Researcher: The site on this target poses a mixed chemical problem. Greasy and aromatic side chains sit beside charged ones of both signs, and some loops leave their backbone exposed. A small helical binder has to satisfy all of that from a few turns of helix. The target is a redoxin domain-containing protein from unclassified Methanomassiliicoccales, possibly one domain of a longer chain, and the binder is a 71-residue minibinder.

Target sequence: MAEKVYGLNVGDKAPDFELPKEDNEPVRLSSFIGKRPVILAFYPSDFGMMCTVEIKGLKEYYPQLKDICTLLPISTNTTYSHGNWIIALDLPFSLLSDRDGKVSRMYDVMPDPNDIAYGYLEGGRSYRCVFILDLKGVIRYKWAPEDPSLEPDYDELVRVCTELMKER
Starting binder sequence: GILELVESIETEEERKEAVEELQELKEQTENQEIRYVIDDAVYILKYQKPPLARKQAGGLVRIVLRLLAAQ

A model of the two together, with the target as the first chain:
Amino acid sequence: MAEKVYGLNVGDKAPDFELPKEDNEPVRLSSFIGKRPVILAFYPSDFGMMCTVEIKGLKEYYPQLKDICTLLPISTNTTYSHGNWIIALDLPFSLLSDRDGKVSRMYDVMPDPNDIAYGYLEGGRSYRCVFILDLKGVIRYKWAPEDPSLEPDYDELVRVCTELMKER
Amino acid sequence: GILELVESIETEEERKEAVEELQELKEQTENQEIRYVIDDAVYILKYQKPPLARKQAGGLVRIVLRLLAAQ
């Protein structure tokens, strides 16, 4: 029996949203559309073991990413938790708080209550999923691992953003 | 109190006690912001090892207490 595939698909128009970053200032996705590719990196939770591995990987690659894309990691944690995590890991980028899970549901990265992952993710935490949006706000890249211990291919994120920047 | 309980966790039994007390505190407040911060703290207690869990969950519990006092 095939397992449920989560997350919007390549070719879909990315739904717009506005979410607070760690200092409660609003960040609206559409304000970045047309300027640079956007990486949306949904992750289950601040301080999670594999989430920490991933966010440190993004930190390591950020010098290569910062000039060719907008990086927006998203979780359902509070802005307070995000603030603490940024300080603890000395992150050079902001984290967006989807506290009620609405944006995660719009992107189809939230487990339904009947999914086996609902209990494992403590109800109200998203799947791990990375999208890259082109300059028109269309999803051109999706990484949605079935194995939660996997990391995205960071070199590939750089390559995709580099190619999409050429479409300006 | 709850802060001292969280910051002194050494054993699995103490961790479980701290989680239970945070869940009870969550049920005693209608403030959704406080309830969300409690959820963040509980997650840390469940999935981080004690030295880091004490520090990081303790930080969020301090925020919970400040928000409760401001009501």

Modeller: One caution first: the structures and the outcomes here are all computed, and nothing has been measured. In the starting model, the binder's helix 3 and helix 4 do the work. Asp40 hydrogen-bonds to the target's Asn77 and Thr78, Lys46 forms a salt bridge with Glu122, and Val37, Leu60, Ile63 and Leu67 gather around Tyr80.

Researcher: Start on helix 4 with Q56N, which keeps the amide but shortens the side chain. Does it cost us anything in binding to the target?

Modeller: No, it is predicted to gain binding. Gln56 lies against the target's Phe47, and Asn56 still does. Leu60 loses its contact with Tyr80, so the contacts don't explain the gain. Q56N joins the running best.

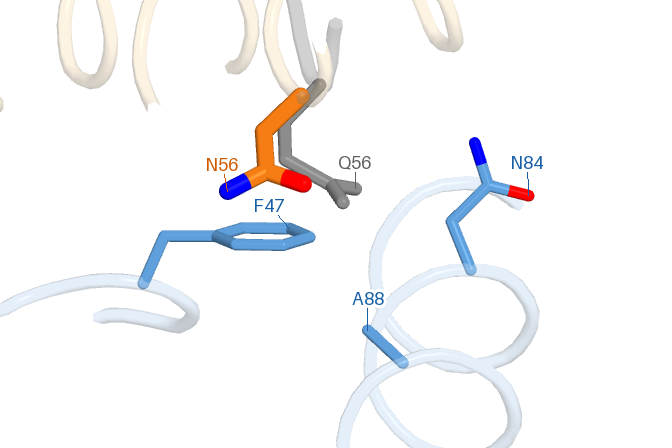
Close-up of Q56N, with the old side chain in gray, the new one in orange and the target's Phe47, Asn84 and Ala88 in blue. Dashes in these pictures mark polar contacts in a single prediction; only those that persist from model to model count as bonds in the text.

Researcher: Next is helix 3, with Y36T. Is the interaction with the target likely to be reinforced?

Modeller: No, it is likely to be badly undermined. Tyr36 rests on the target's Arg99, whereas Thr36 has no placement the model trusts. Perhaps this is because threonine offers arginine neither an aromatic ring nor a charge. The running best keeps Tyr36.

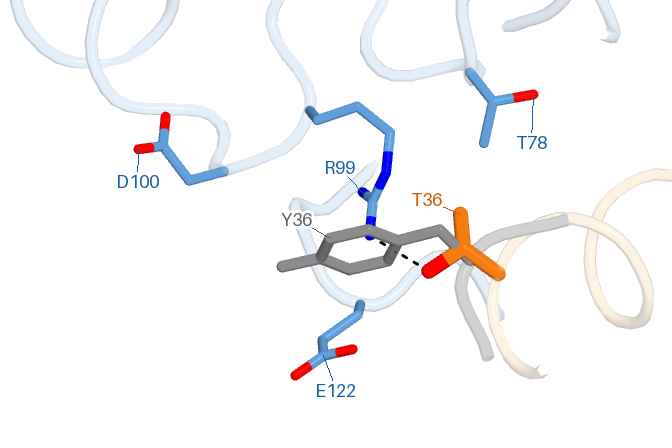
Close-up of Y36T, with the target's Thr78, Arg99, Asp100 and Glu122.

Researcher: Now a double mutation, Y36F/L60K, which removes a hydroxyl on helix 3 and puts a charge on helix 4. What happens to binding in this variant?

Modeller: It likely goes down, and by a lot. Before the change, Tyr36 covers Arg99 and Leu60 touches the target's Ser81. Afterwards neither new side chain is placed reliably. Swapping a greasy leucine for a charged lysine may hurt, but the round cannot separate the two mutations. Neither is kept.

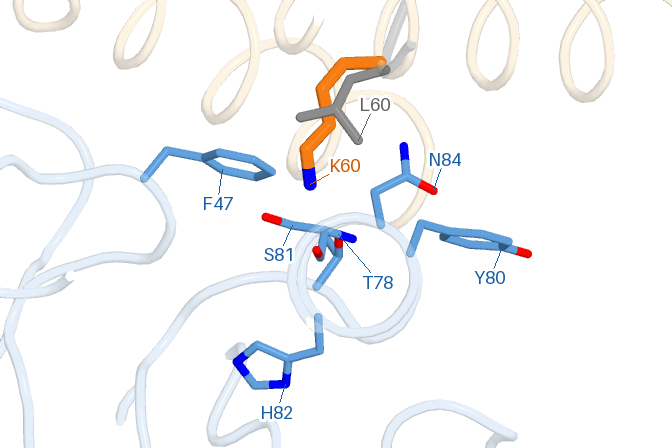
Close-up of L60K, laid onto the earlier design's pose, with the target's Phe47, Thr78, Tyr80, Ser81, His82 and Asn84.

Researcher: Another pair is I44M/N56P, with one mutation on each helix. Does it cost us anything in binding to the target?

Modeller: Yes, a large loss is predicted. Ile44 and Asn56 both lie against Phe47 in the running best, and the model gives no dependable position for Met44 or Pro56. Proline often disturbs a helix, which may contribute, though the blame can't be divided. Ile44 and Asn56 stay.

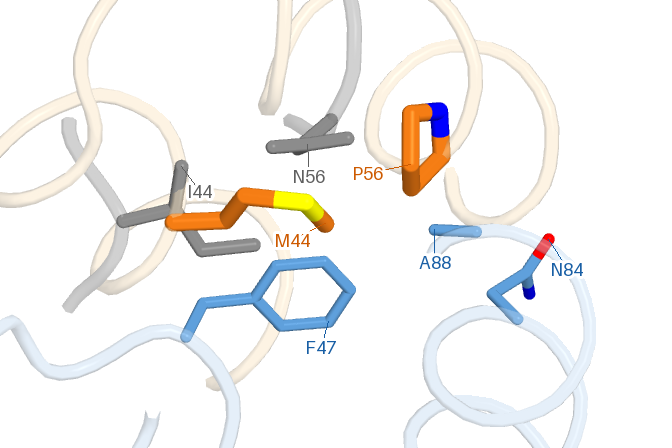
Close-up of I44M and N56P, with the target's Phe47, Asn84 and Ala88.

Researcher: Back to position 36, with an acid this time: Y36E. Is the interaction with the target likely to be reinforced?

Modeller: No, it is likely to be strongly undermined. Tyr36 sits on Arg99, but Glu36 can't be placed with any confidence. An acid ought to suit an arginine by charge, so the contacts leave this result unexplained. Tyr36 remains.

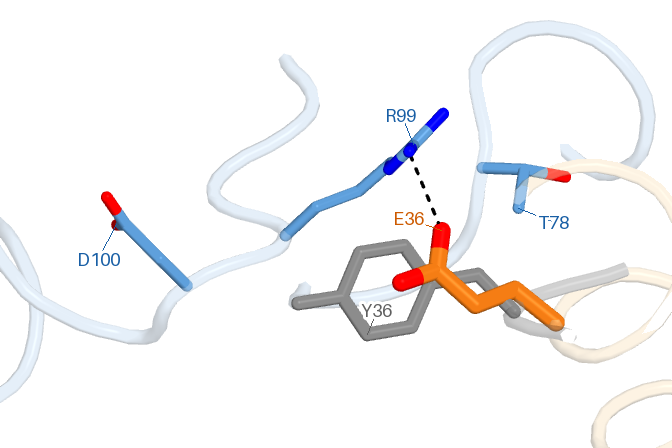
Close-up of Y36E, with the target's Thr78, Arg99 and Asp100.

Researcher: What happens to binding in the I63P variant, with a proline within helix 4?

Modeller: It likely stays put. Ile63 touches the target's Tyr80, and so does Pro63. Around it, Gly59 gains a backbone hydrogen bond to Asn84 and Leu60 reaches Tyr80, while Asp40 gives up its salt bridge with Arg125. Those gains and that loss may roughly offset each other. With no clear advantage, I63P is not carried forward.

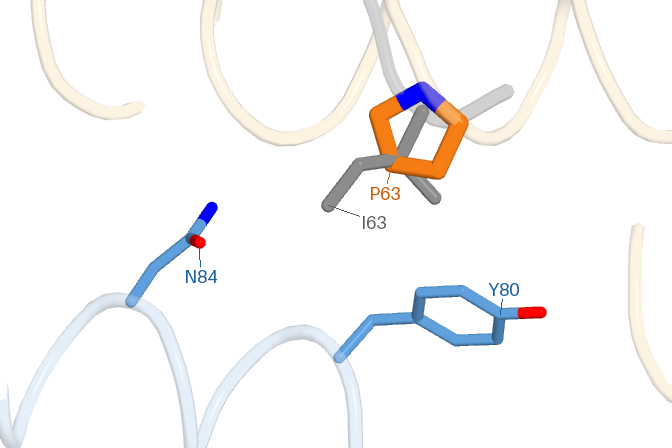
Close-up of I63P, with the target's Tyr80 and Asn84.

Researcher: K46E reverses a charge near the end of helix 3. Does it cost us anything in binding to the target?

Modeller: Yes, some binding is predicted to be lost. Lys46 forms a salt bridge with the target's Glu122, and Glu46 keeps no lasting contact with the target. The likely reason is simple: two negative charges repel. Lys46 stays in the running best.

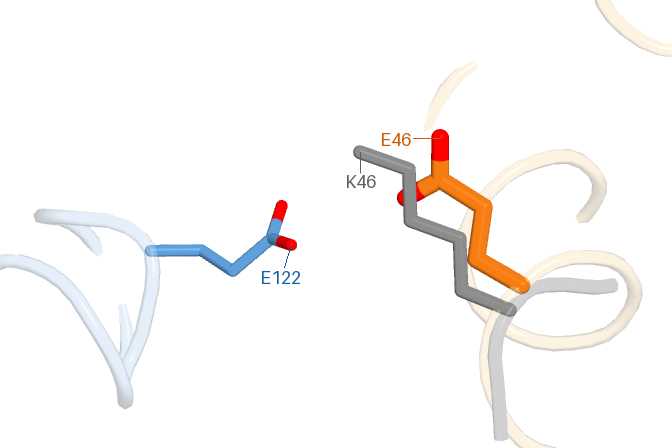
Close-up of K46E, with the target's Glu122.

Researcher: Position 63 again, now with a flexible, unbranched side chain: I63M. Is the interaction with the target likely to be reinforced?

Modeller: No, it is likely to be heavily undermined. Met63 still meets Tyr80, as Ile63 does. Tyr47 even gains a hydrogen bond to Glu122, and Gln48 gains contact with Phe47. The Asp40 salt bridge with Arg125 disappears, but it also disappears with I63P, where binding is predicted to hold. The contacts therefore don't account for the drop. Ile63 stays.

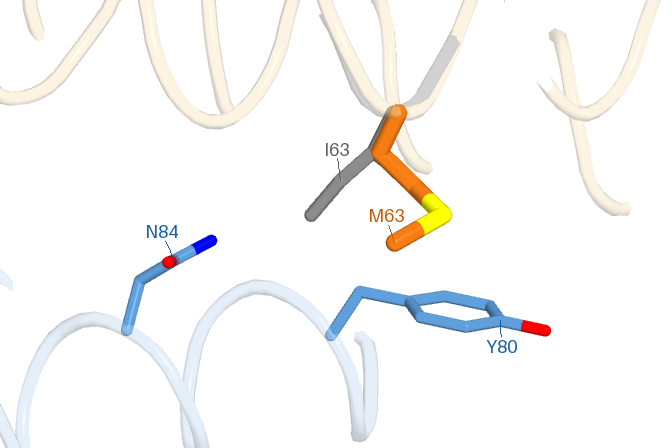
Close-up of I63M, with the target's Tyr80 and Asn84.

Researcher: What happens to binding in the Y43H variant, where a smaller aromatic ring sits on helix 3?

Modeller: It likely goes down. Tyr43 nestles against the target's Ser45 and Arg125. His43 keeps both neighbors and adds a hydrogen bond to Ser45, so the loss isn't a matter of missing partners. The smaller ring may simply cover less surface. Tyr43 is retained.

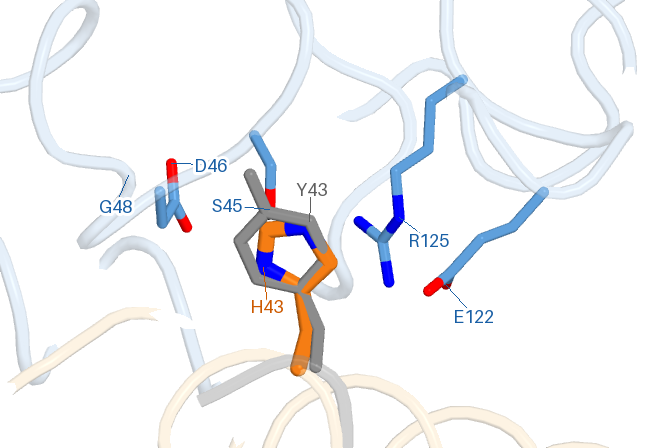
Close-up of Y43H, with the target's Ser45, Asp46, Gly48, Glu122 and Arg125.

Researcher: L60I on helix 4 keeps the size and greasiness and moves the branch. Does it cost us anything in binding to the target?

Modeller: Yes, binding is predicted to weaken. Leu60 touches Ser81, and Ile60 touches both Ser81 and Asn84. Tyr47 also picks up a hydrogen bond to Glu122, while Asp40 loses its salt bridge with Arg125. That lost bridge, or the altered side-chain shape, may matter, but the evidence is mixed. Leu60 stays.

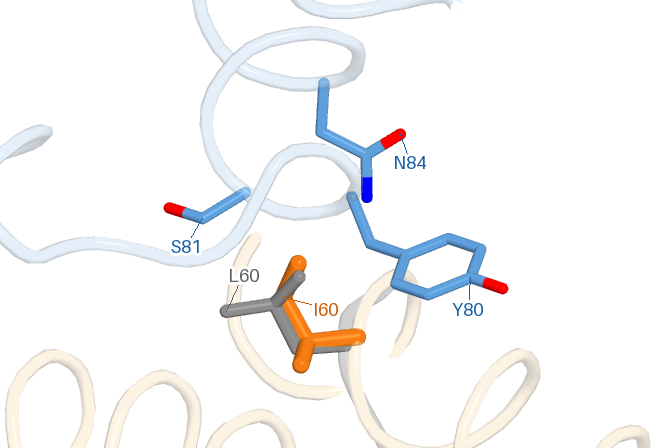
Close-up of L60I, with the target's Tyr80, Ser81 and Asn84.

Researcher: The same position with an aromatic ring, then: L60F. Is the interaction with the target likely to be reinforced?

Modeller: No, it is likely to be severely undermined. Leu60's contact with Ser81 gives way to a Phe60 that the model can't position reliably. The ring may be too bulky for the space leucine occupies. The running best is unchanged.

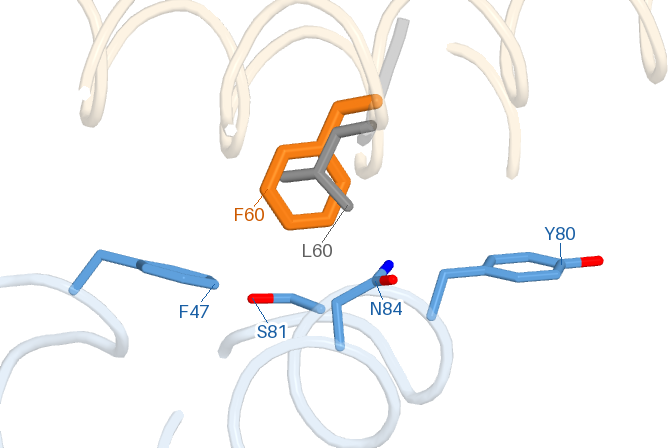
Close-up of L60F, with the target's Phe47, Tyr80, Ser81 and Asn84.

Researcher: What happens to binding in the I44L variant, another swap between greasy side chains of equal size?

Modeller: It likely goes down sharply. Leu44 still lies against Phe47, as Ile44 does, and Glu33 gains a salt bridge with Arg99. Nothing in those contacts predicts a loss. One possibility is that the side chain's shape matters here as well as its greasiness. Ile44 stays.

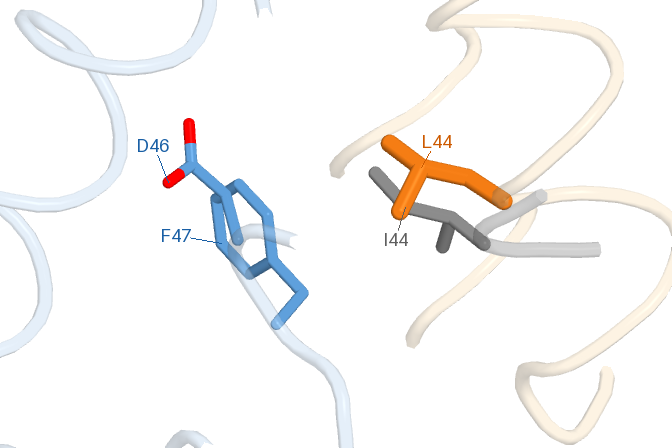
Close-up of I44L, with the target's Asp46 and Phe47.

Researcher: A double mutation near the end of helix 3 and in the loop after it: Y43R/Q48I. Does it cost us anything in binding to the target?

Modeller: Yes, a large loss is predicted. Tyr43 gives up Ser45 and Arg125, and Arg43 instead hydrogen-bonds to Thr76 and to the backbone of Gly124. Gln48 hydrogen-bonds to the backbone of Phe47, while Ile48 only rests against that residue. Asp40's salt bridge with Arg125 also goes. Placing a positive charge near Arg125 may be unfavorable, but the two mutations can't be judged separately. Both are dropped.

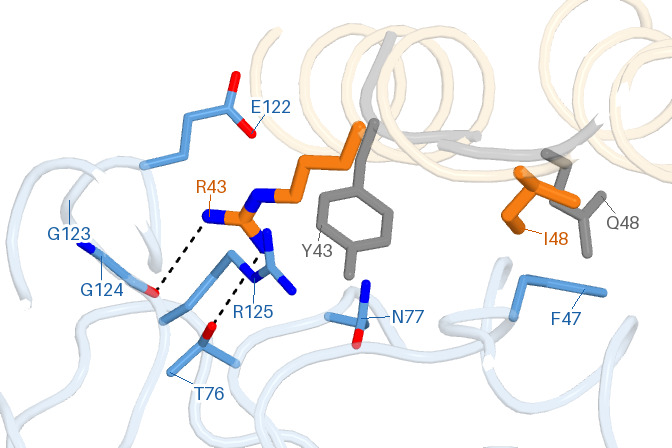
Close-up of Y43R and Q48I, with the target's Phe47, Thr76, Asn77, Glu122, Gly123, Gly124 and Arg125.

Researcher: Position 60 with a ring that carries a hydroxyl: L60Y. Is the interaction with the target likely to be reinforced?

Modeller: No, it is likely to be greatly undermined. Leu60 meets Ser81, but Tyr60 finds no position the model can vouch for. As with L60F, bulk is the plausible problem, and the hydroxyl doesn't rescue it. Leu60 stays.

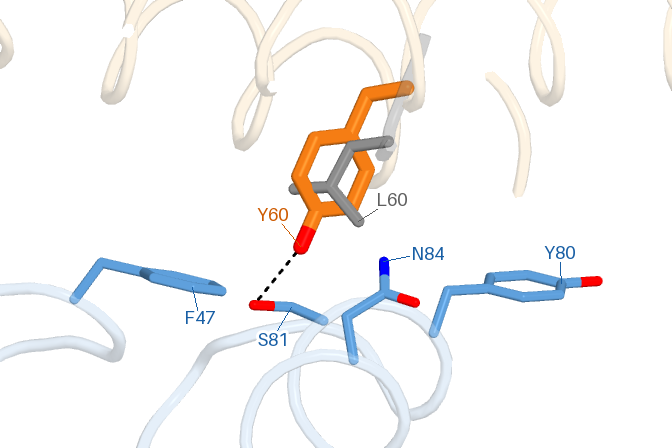
Close-up of L60Y, with the target's Phe47, Tyr80, Ser81 and Asn84.

Researcher: What happens to binding in the V37S variant, where helix 3 swaps a greasy side chain for a small polar one?

Modeller: It likely goes down a great deal. Val37 lies against the target's Thr78 and Tyr80, and the model is unsure where Ser37 goes. Serine probably offers too little nonpolar surface to replace valine. Val37 is kept.

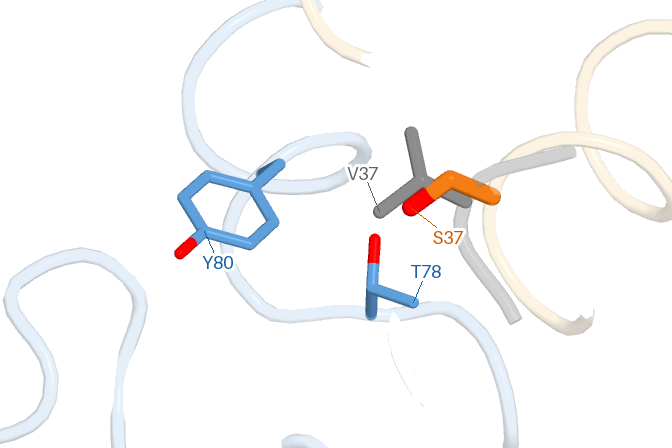
Close-up of V37S, with the target's Thr78 and Tyr80.

Researcher: Position 43 again, with a larger aromatic: Y43W. Does it cost us anything in binding to the target?

Modeller: No, it is predicted to gain binding. Trp43 keeps Tyr43's contacts with Ser45 and Arg125, adds Gly48, and hydrogen-bonds to the backbone of Tyr120. Nearby, Tyr47 now touches Gly119 and Glu122 and hydrogen-bonds to Glu122. The broader aromatic surface is a likely reason. Y43W joins Q56N in the running best.

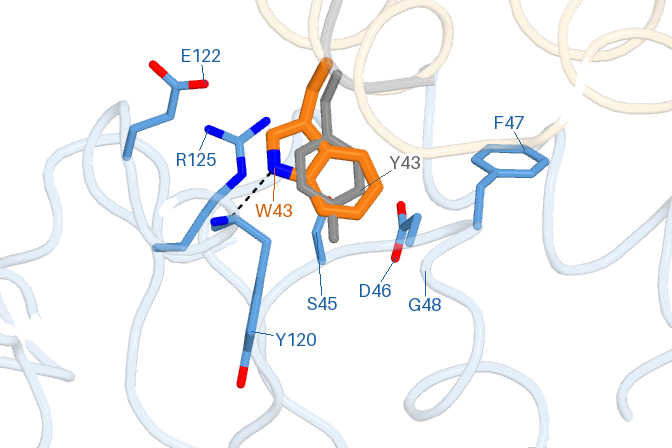
Close-up of Y43W, with the target's Ser45, Asp46, Phe47, Gly48, Tyr120, Glu122 and Arg125.

Researcher: V37R puts a long, charged side chain on helix 3. Is the interaction with the target likely to be reinforced?

Modeller: No, it is likely to be profoundly undermined. Val37's contacts with Thr78 and Tyr80 are not replaced, because Arg37 has no credible placement. A charge is probably a poor substitute for a compact greasy group here. Val37 stays.

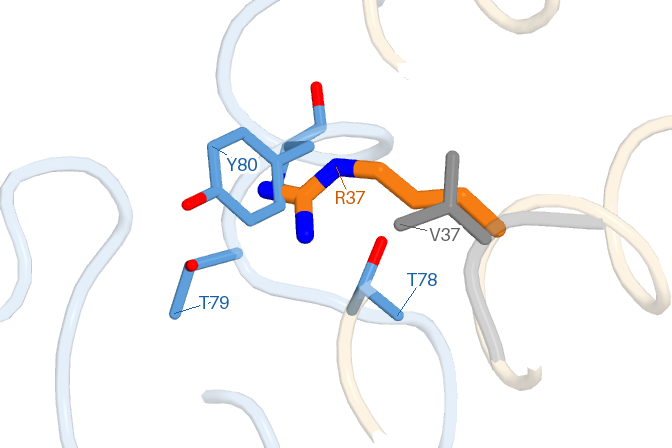
Close-up of V37R, laid onto the earlier design's pose, with the target's Thr78, Thr79 and Tyr80.

Researcher: Now Y36D/Q48N, a shorter acid on helix 3 and a shorter amide in the loop. What happens to binding in this variant?

Modeller: It likely goes up. Tyr36 rests on Thr78 and Arg99. Asp36 gives up Thr78 but stays on Arg99 and forms a salt bridge with it. Asn48 keeps Gln48's hydrogen bond to the backbone of Phe47. On helix 4, Gly59 gains a backbone hydrogen bond to Asn84, which Leu60 now touches too. The new pairing of opposite charges may help, but the mutations arrive together, so neither can claim the gain. Both enter the running best.

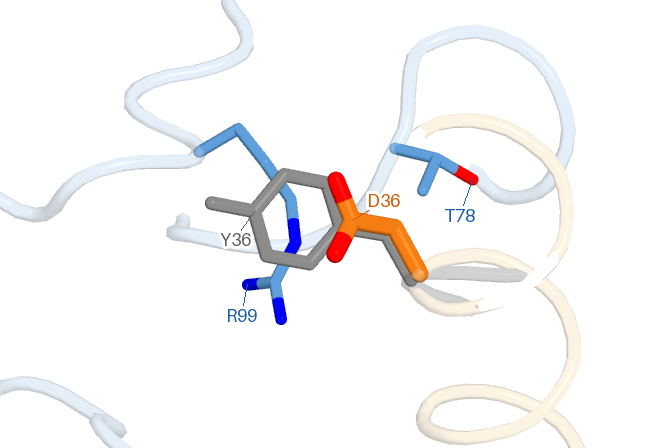
Close-up of Y36D, with the target's Thr78 and Arg99.

Researcher: Where does that leave the running best?

Modeller: This is the overall best design, carrying Y36D, Y43W, Q48N and Q56N, and it is predicted to bind far better than the start.

Final binder sequence: GILELVESIETEEERKEAVEELQELKEQTENQEIRDVIDDAVWILKYNKPPLARKNAGGLVRIVLRLLAAQ

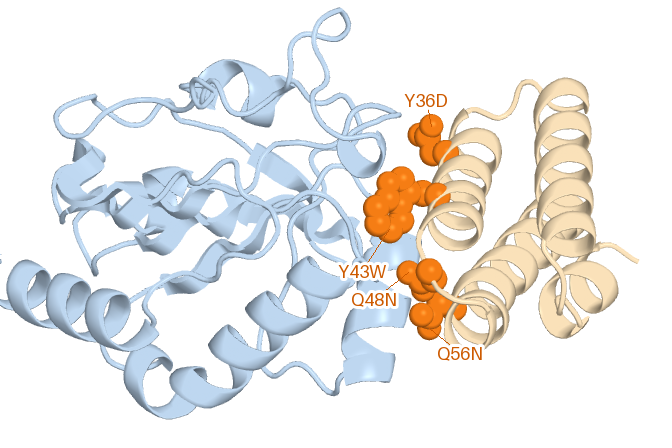
The whole final complex, with the target in pale blue, the binder in pale orange and the side chains that differ from the start as orange spheres.

Researcher: So what does this target want from a binder?

Modeller: The predictions favor a compact greasy core on the binder, set against Tyr80, Ser81 and Phe47. Position 37 wants valine, not serine or arginine. Position 60 wants leucine: isoleucine is predicted to be worse, and phenylalanine and tyrosine much worse. Position 44 favors isoleucine over leucine. Position 63 accepts isoleucine or proline but not methionine, for reasons the contacts don't show.

Position 43 wants a large aromatic side chain beside Ser45 and Arg125, with tryptophan ahead of tyrosine and tyrosine ahead of histidine. Around that core, charges should be matched. Lysine at 46 answers Glu122, and an acid there is predicted to weaken binding. Asp40, never mutated, pairs with Arg125 and hydrogen-bonds to Asn77 and Thr78, so it looks worth keeping.

Position 36 needs more caution. Aspartate pairs with Arg99 in the best design, but it arrives with Q48N, and glutamate alone is predicted to do far worse than tyrosine. An acid of any length is therefore not a safe rule. At 48, an amide that reaches the backbone of Phe47 is the reasonable choice, though no round tests that position alone. At 56, asparagine is favored over glutamine.

What to avoid, then, is polar or charged replacements in the greasy core, bulky rings at 60, and like charges facing each other. A preserved contact is no guarantee either: I44L and I63M both keep theirs and are still predicted to lose much of the binding.